Nanobody design against a Cytophagales phosphoglycerate mutase

The target is phosphoglycerate mutase from Cytophagales: MGRYLLLFVLIVTGYLNLDARQSGKEKISRELATVQAGTTTVYVVRHAEKDTRNSNDQDPELTDAGRKRALALKAYLEDVKVDAFFSTPYKRNQQTITPLAQGRPIQFYESHAYTLLRDKILAEYKGKTVVVVGHSNTVLPIIEAFGAKKPISEITDSDYDNIFKLTVSPKGKARVEAHKFGAPMAATSRL

The starting nanobody, numbered sequentially rather than by an antibody scheme, is: EVQLLESGGGLVQPGGSLRLSCAASGRDFDYYDIGWFRQAPGKGREFVATIEPVENETYYGDSVKGRFTISRDNSKNTAYLQMNSLRAEDTAVYYCAARVLPTPVRFGNGDADYWGQGTQVTVSS

Structure prediction before any mutation:
Amino acid sequence: MGRYLLLFVLIVTGYLNLDARQSGKEKISRELATVQAGTTTVYVVRHAEKDTRNSNDQDPELTDAGRKRALALKAYLEDVKVDAFFSTPYKRNQQTITPLAQGRPIQFYESHAYTLLRDKILAEYKGKTVVVVGHSNTVLPIIEAFGAKKPISEITDSDYDNIFKLTVSPKGKARVEAHKFGAPMAATSRL
Amino acid sequence: EVQLLESGGGLVQPGGSLRLSCAASGRDFDYYDIGWFRQAPGKGREFVATIEPVENETYYGDSVKGRFTISRDNSKNTAYLQMNSLRAEDTAVYYCAARVLPTPVRFGNGDADYWGQGTQVTVSS
């Protein structure tokens, strides 16, 4: 009598432990997938070196150095799955990401519409990775629009080698990492 | 809506200088392309200068390049045109203009969303 009761308890306990373990594994898997799907990555970069030889050209193209930097951006992100590309309609901005985009669509945004850009990215690309090409005076405001603090005080006219990795959690918490890519600028200390 | 209010015009001798101001009403001034255009008697309206909101890049008409400087102060919602080495052919009504959706297309007469009333500049000895 007690021997069969003990076996029945062990079998039921075993089933309950397996079911609880399987349910816990599925819940953890769903939560991990939700966190990964909900974490949005935004790479923000200034356009590469522009051609200033014609002072009447309101839409200059990249220099040879700028084209090499566009290739360096492609190389920097070659192992990253990028789901969308955002640029202002300026040639230099488009040309900076054209090698990386490899014929994929480039979505235009208005240069100072920071909150509209943020809202579009967080609505349509939640849990995904996007690249945004901005201008020296818009890159840091874009980062701030997501709620992250500025990683540096300014981007000067000579600064073309910064790339900012912005991450936004499902709850909307943002943080930013500052990195360098491509050929270095002059060896000048920066704060 | 946006209102543009020019000031600083007047009579000046050849070789003299003037500074024009364009005060803008409203918010979002830092989003605008701001331009100066001029119209001499019997002539069409001519592009003078523009300052775009991206990196504050500036562009000039060939006849004023090297003599005129456009600038902006976003904290005061004001743009400026510094006119140096003035010539008789600079005599015109000067208009401030704004394009609220900046694009990489040249800021021409047909692209302005808002115009000021104009200020007279007369260069005469």

All structures and rankings here are computed rather than measured, so every statement about binding is a prediction.

1. The paired CDR3 edits P102L and F107Y rank lower than the starting design, which serves as the reference. Originally, P102 sits at the edge of target Y90 and S111, and F107 grazes target Q58. The variant cannot be placed on the target with confidence. Leucine frees a backbone that proline restrains and tyrosine adds a hydroxyl, but their effects cannot be separated.

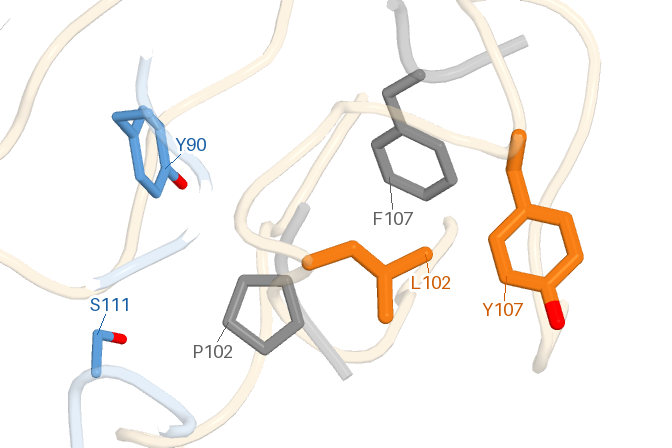
P102L and F107Y laid onto the reference pose near target Y90 and S111, with old side chains gray, new ones orange and target residues blue. Each close-up shows one of several predicted models, with close polar atoms joined by dashes; the text goes by what most predictions agree on, which may be fewer bonds.

2. E55H, in CDR2, ranks lower. In the reference, E55 forms salt bridges with target R46, K50 and R92, hydrogen-bonds to target H47 and S136, and rests against target H135. With histidine, no reliable complex is predicted. This basic pocket probably needs a negative charge, which histidine cannot supply.

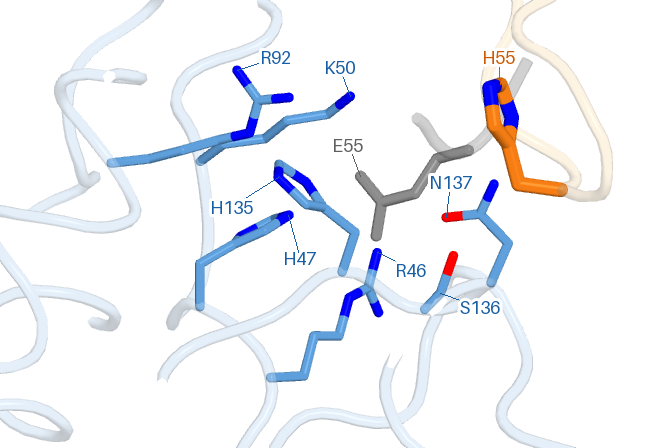
E55H among target R46, H47, K50, R92, H135, S136 and N137.

3. With Y59I in CDR2, the design ranks lower. Y59 lies against target Q58, while the isoleucine variant has no dependable placement. A flat ring may suit the glutamine better than a short, branched side chain does.

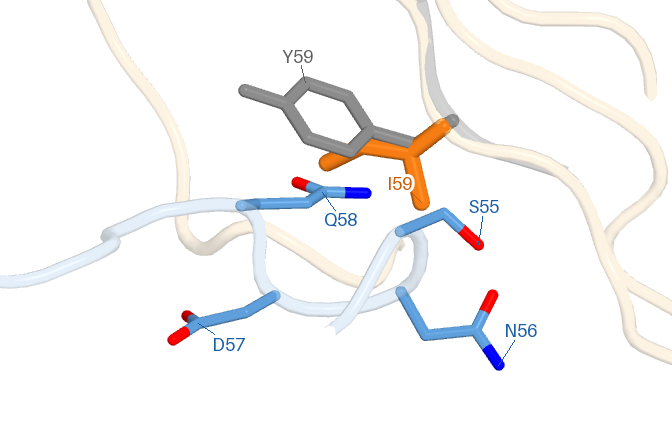
Y59I overlaid on the reference pose beside target S55, N56, D57 and Q58.

4. The CDR3 edit F107T ranks lower than the reference. F107 only brushes target Q58, yet threonine leaves the binding mode uncertain. So light a contact hardly explains the result, though the ring may help support the loop.

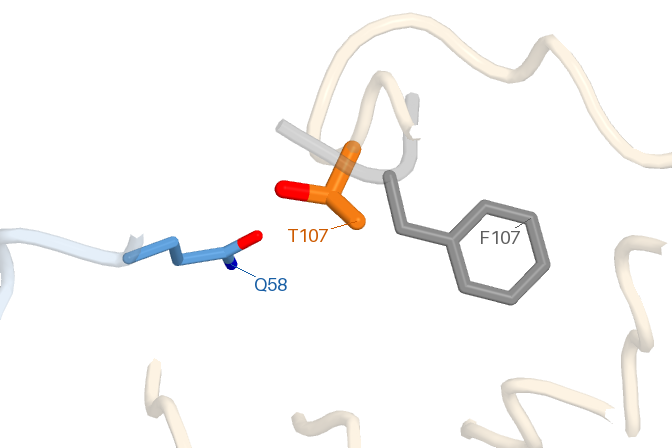
F107T laid onto the reference pose near target Q58.

5. V54P, in CDR2, gives a lower ranking. V54 nestles against target Y90 and H135, and the variant yields no trustworthy pose. Proline removes a backbone NH and restricts the turn, which could disturb both this packing and the neighboring binder residue E55.

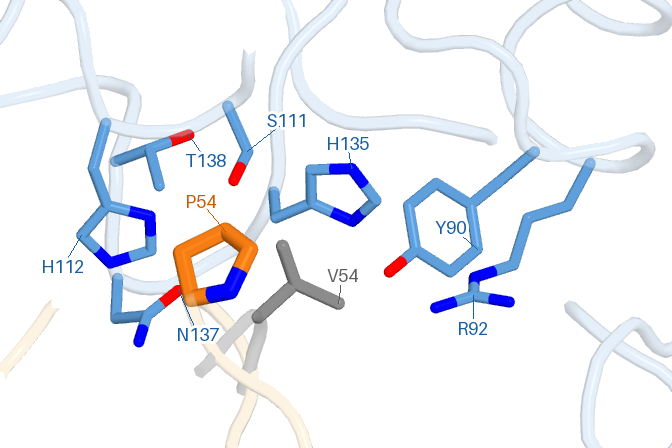
V54P on the reference pose, with target residues including Y90, R92 and H135.

6. The variant carrying E55Y in CDR2 ranks lower. It gives up the carboxylate that pairs with target R46, K50 and R92, and its own contacts cannot be assigned. Like histidine, tyrosine brings a bulky ring without a negative charge, a likely mismatch for this pocket.

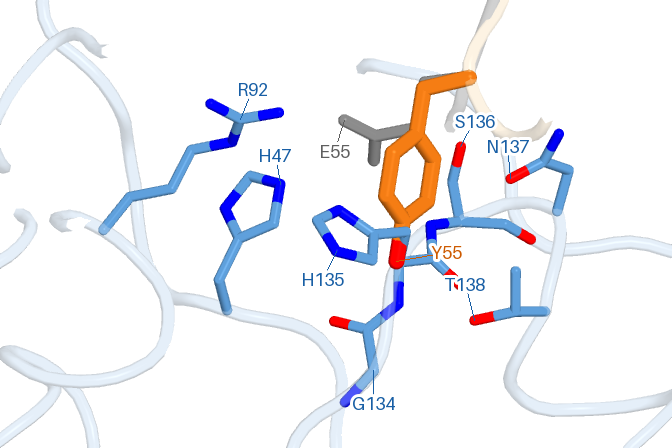
E55Y overlaid on the reference pose, with target residues including H47, R92, H135 and S136.

7. Y59W, in CDR2, ranks lower. Tyrosine's contact with target Q58 gives way to an uncertain interface. Since both isoleucine and tryptophan fall short, the position seems to favor tyrosine's particular shape or hydroxyl over hydrophobic bulk in general.

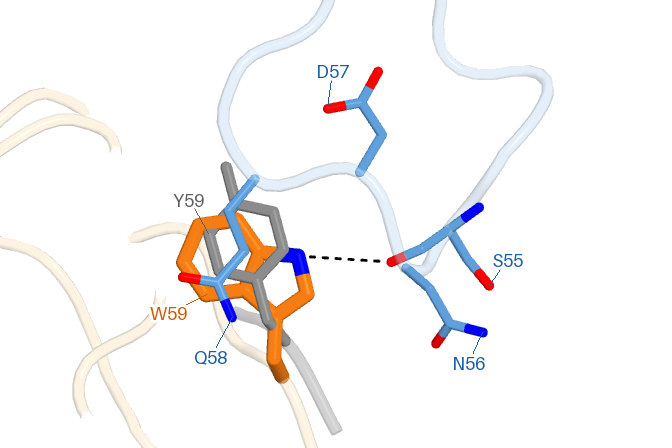
Y59W beside target S55, N56, D57 and Q58.

8. Introducing P102Y into CDR3 lowers the ranking. Proline makes only glancing contact with target Y90 and S111, and the tyrosine variant has no convincing placement. This edit stands alone, so replacing P102 is enough to cause a drop, perhaps because its ring holds the loop in shape.

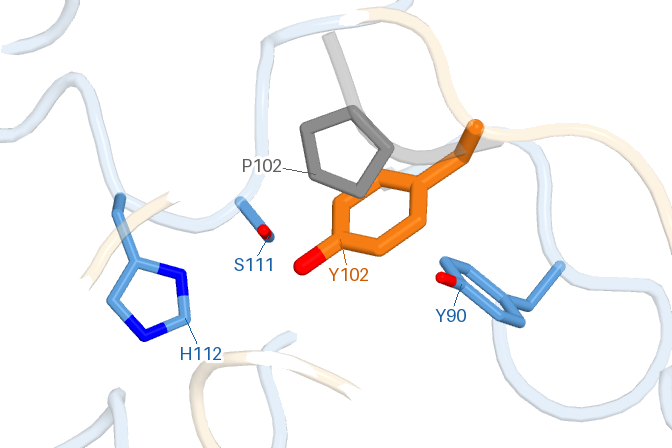
P102Y laid onto the reference pose near target Y90, S111 and H112.

9. The CDR1 edit D30R ranks lower. D30 just reaches target H112, and after the charge reversal the complex cannot be modelled reliably. The contacts do not explain this outcome.

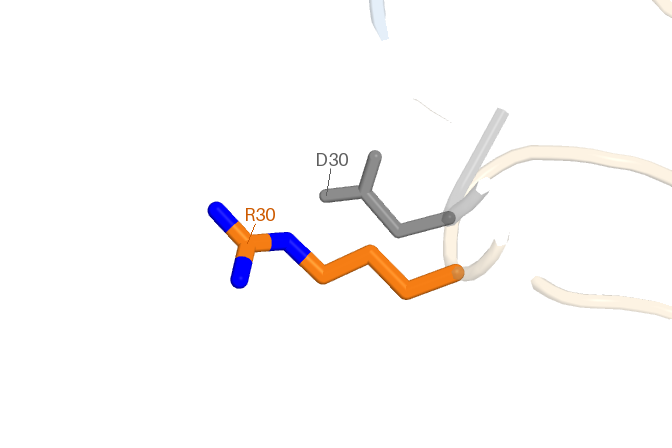
D30R in close-up, with no target residue near enough to be drawn.

10. Together, T50S in CDR2 and F107L in CDR3 rank lower. Both original residues lie at the fringe of target Q58, and the variant's pose is unresolved. Losing a methyl group and an aromatic ring might loosen the binder's own packing, but neither edit can be singled out.

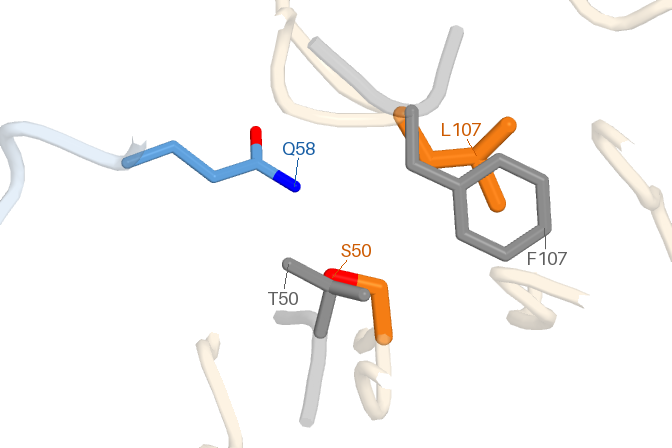
T50S and F107L near target Q58.

11. T103V, in CDR3, ranks lower than the reference. T103 skims target Y90, while valine gives no dependable pose. The side chains are similar in size, which suggests a role for the hydroxyl, although no target contact accounts for it.

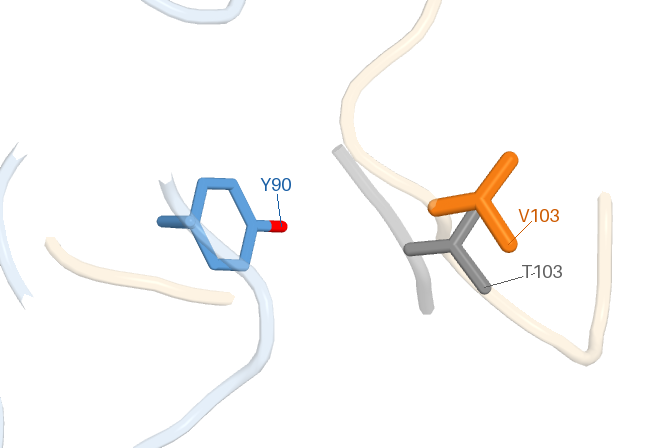
T103V beside target Y90.

12. With L101D in CDR3, the ranking is lower. L101 lightly contacts target E110, and the variant cannot be positioned with confidence. Aspartate would put a negative charge near that glutamate, so repulsion is a plausible cause.

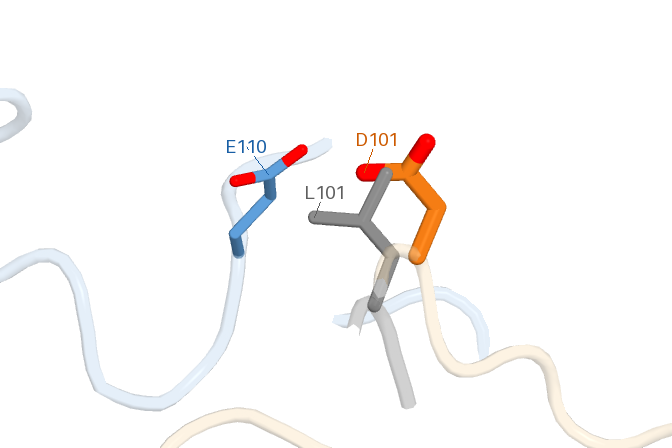
L101D near target E110.

13. Y31R in CDR1, combined with F107W in CDR3, ranks far higher, and both edits carry forward into a new reference. Y31 rests on target H112 and hydrogen-bonds to its backbone. R31 keeps the packing and trades that hydrogen bond for a salt bridge with target E110. Where F107 only grazes target Q58, W107 hydrogen-bonds to it through the binder's backbone. Elsewhere, binder E52 gains contact with target Y90, binder V100 meets target E110, and the backbone of binder Y60 bonds to target N56. Binder P104 leaves target D59, P89 and Y90. The new charge pair is an attractive explanation, but tryptophan may also reseat CDR3, and neither edit is tested alone.

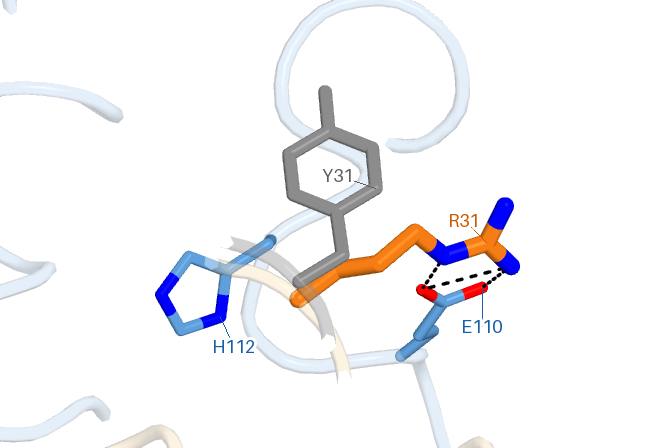
Y31R with target E110 and H112.

14. E55D in CDR2 and W107G in CDR3 together rank lower than the new reference. D55 retains the salt bridges to target R46 and R92 and adds a hydrogen bond to target H135, but loses the bridge to target K50 and the packing against target S136. G107 no longer hydrogen-bonds to target Q58. Binder Y60, V100 and V105 lose their respective contacts with target N56, E110 and D59, while binder D30 and P102 settle against target H112 and P89. Aspartate's shorter reach, glycine's flexibility or both could be responsible.

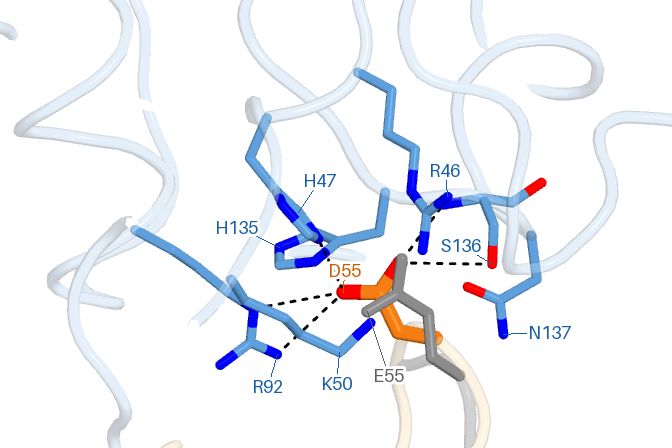
E55D among target R46, H47, K50, R92, H135, S136 and N137.

15. At the same positions, E55I with W107H ranks far lower. The reference has the E55 salt bridges and the W107 backbone bond to target Q58, whereas the variant has no credible pose. A nonpolar side chain in the basic pocket is a likely liability, consistent with the other E55 edits, although W107H may contribute.

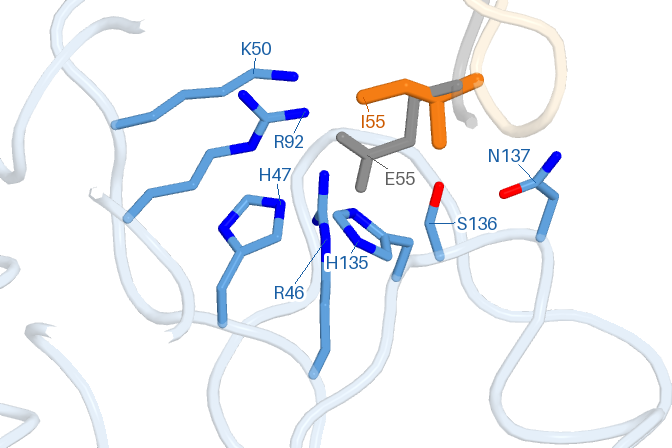
E55I laid onto the reference pose, with target residues including R46, K50 and R92.

16. The CDR3 edit P102D ranks far lower. In this reference, P102 is in marginal contact with target P89, and aspartate leaves the interface undefined. Nonpolar, aromatic and acidic replacements have all appeared in lower-ranking variants, so the loss of proline's backbone constraint is the simplest shared explanation.

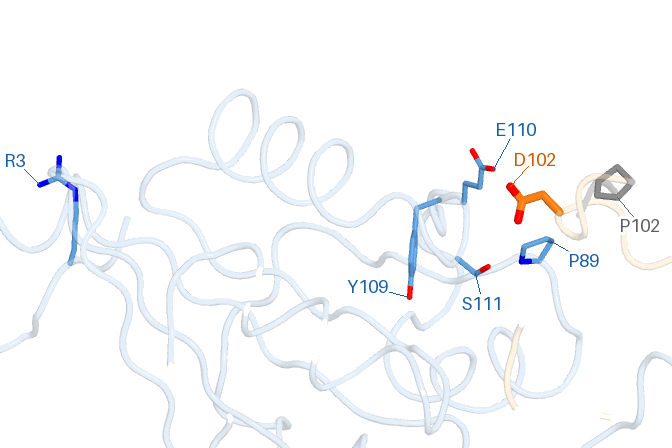
P102D with target residues including P89, Y109, E110 and S111.

17. P53A, in CDR2, ranks far higher and becomes the reference. A53 makes the same backbone hydrogen bond to target N137 as proline does, so the differences lie elsewhere. Binder P102 now sits against target P89 and Y90, and binder T103 against target P89. The backbone bond from binder Y60 to target N56 is lost, as is the contact of binder L101 with target Y90. The smaller, more flexible alanine may let the loops settle differently, though its own contact does not explain the gain.

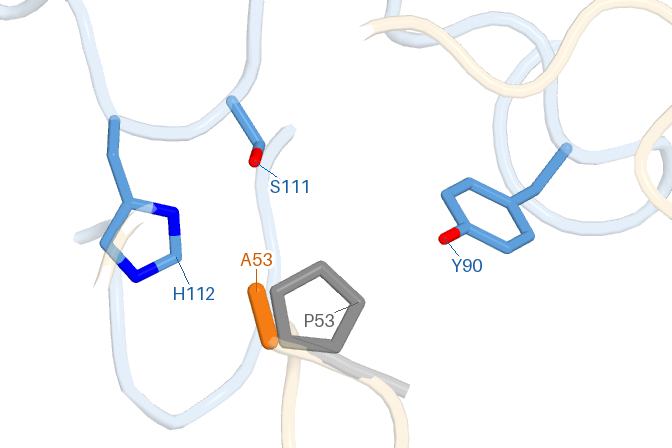
P53A near target Y90, S111 and H112.

The best design overall carries Y31R, P53A and F107W, ranks far higher than the start and has a confidently predicted interface: EVQLLESGGGLVQPGGSLRLSCAASGRDFDRYDIGWFRQAPGKGREFVATIEAVENETYYGDSVKGRFTISRDNSKNTAYLQMNSLRAEDTAVYYCAARVLPTPVRWGNGDADYWGQGTQVTVSS

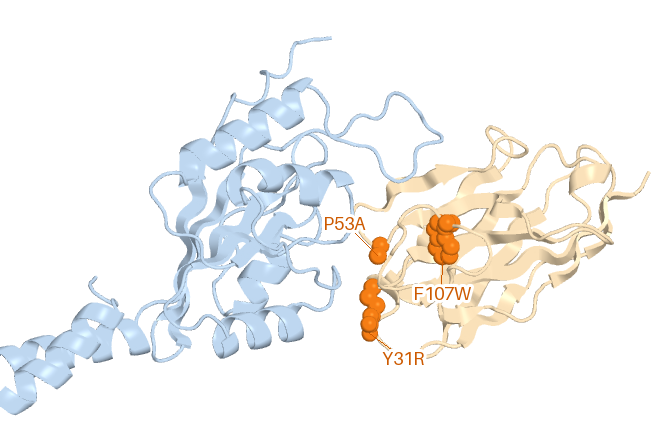
The final complex, with the target pale blue, the binder pale orange and the side chains that differ from the start shown as orange spheres.

The predictions favor a binder that places a glutamate, E55, in the basic pocket formed by target R46, K50 and R92. Around it, binder E52 pairs with target R92 and binder E57 with target K50, while the compact, nonpolar V54 meets target Y90 and H135. Alanine is preferred to proline at binder position 53, the only gain traced to a single edit. Tyrosine is preferred at position 59, against target D57 and Q58. Framework residues D62 and K65 add hydrogen bonds to target N56, although their importance is untested.

Beyond CDR2, the predictions favor R31 and W107 as a pair, with the arginine bridging to target E110 and the tryptophan's backbone bonding to target Q58. They also favor keeping binder D30, whose backbone bonds to target H112, and binder L101, P102, T103 and V105, which together cover target P89 and Y90. The edits to avoid are those that remove the charge at binder position 55, put proline at 54, take proline from 102 or bring an acid toward target E110. Smaller side chains at 107 appear only in lower-ranking variants. Light contact is no sign that a position is free to change, since even the conservative T103V ranks lower.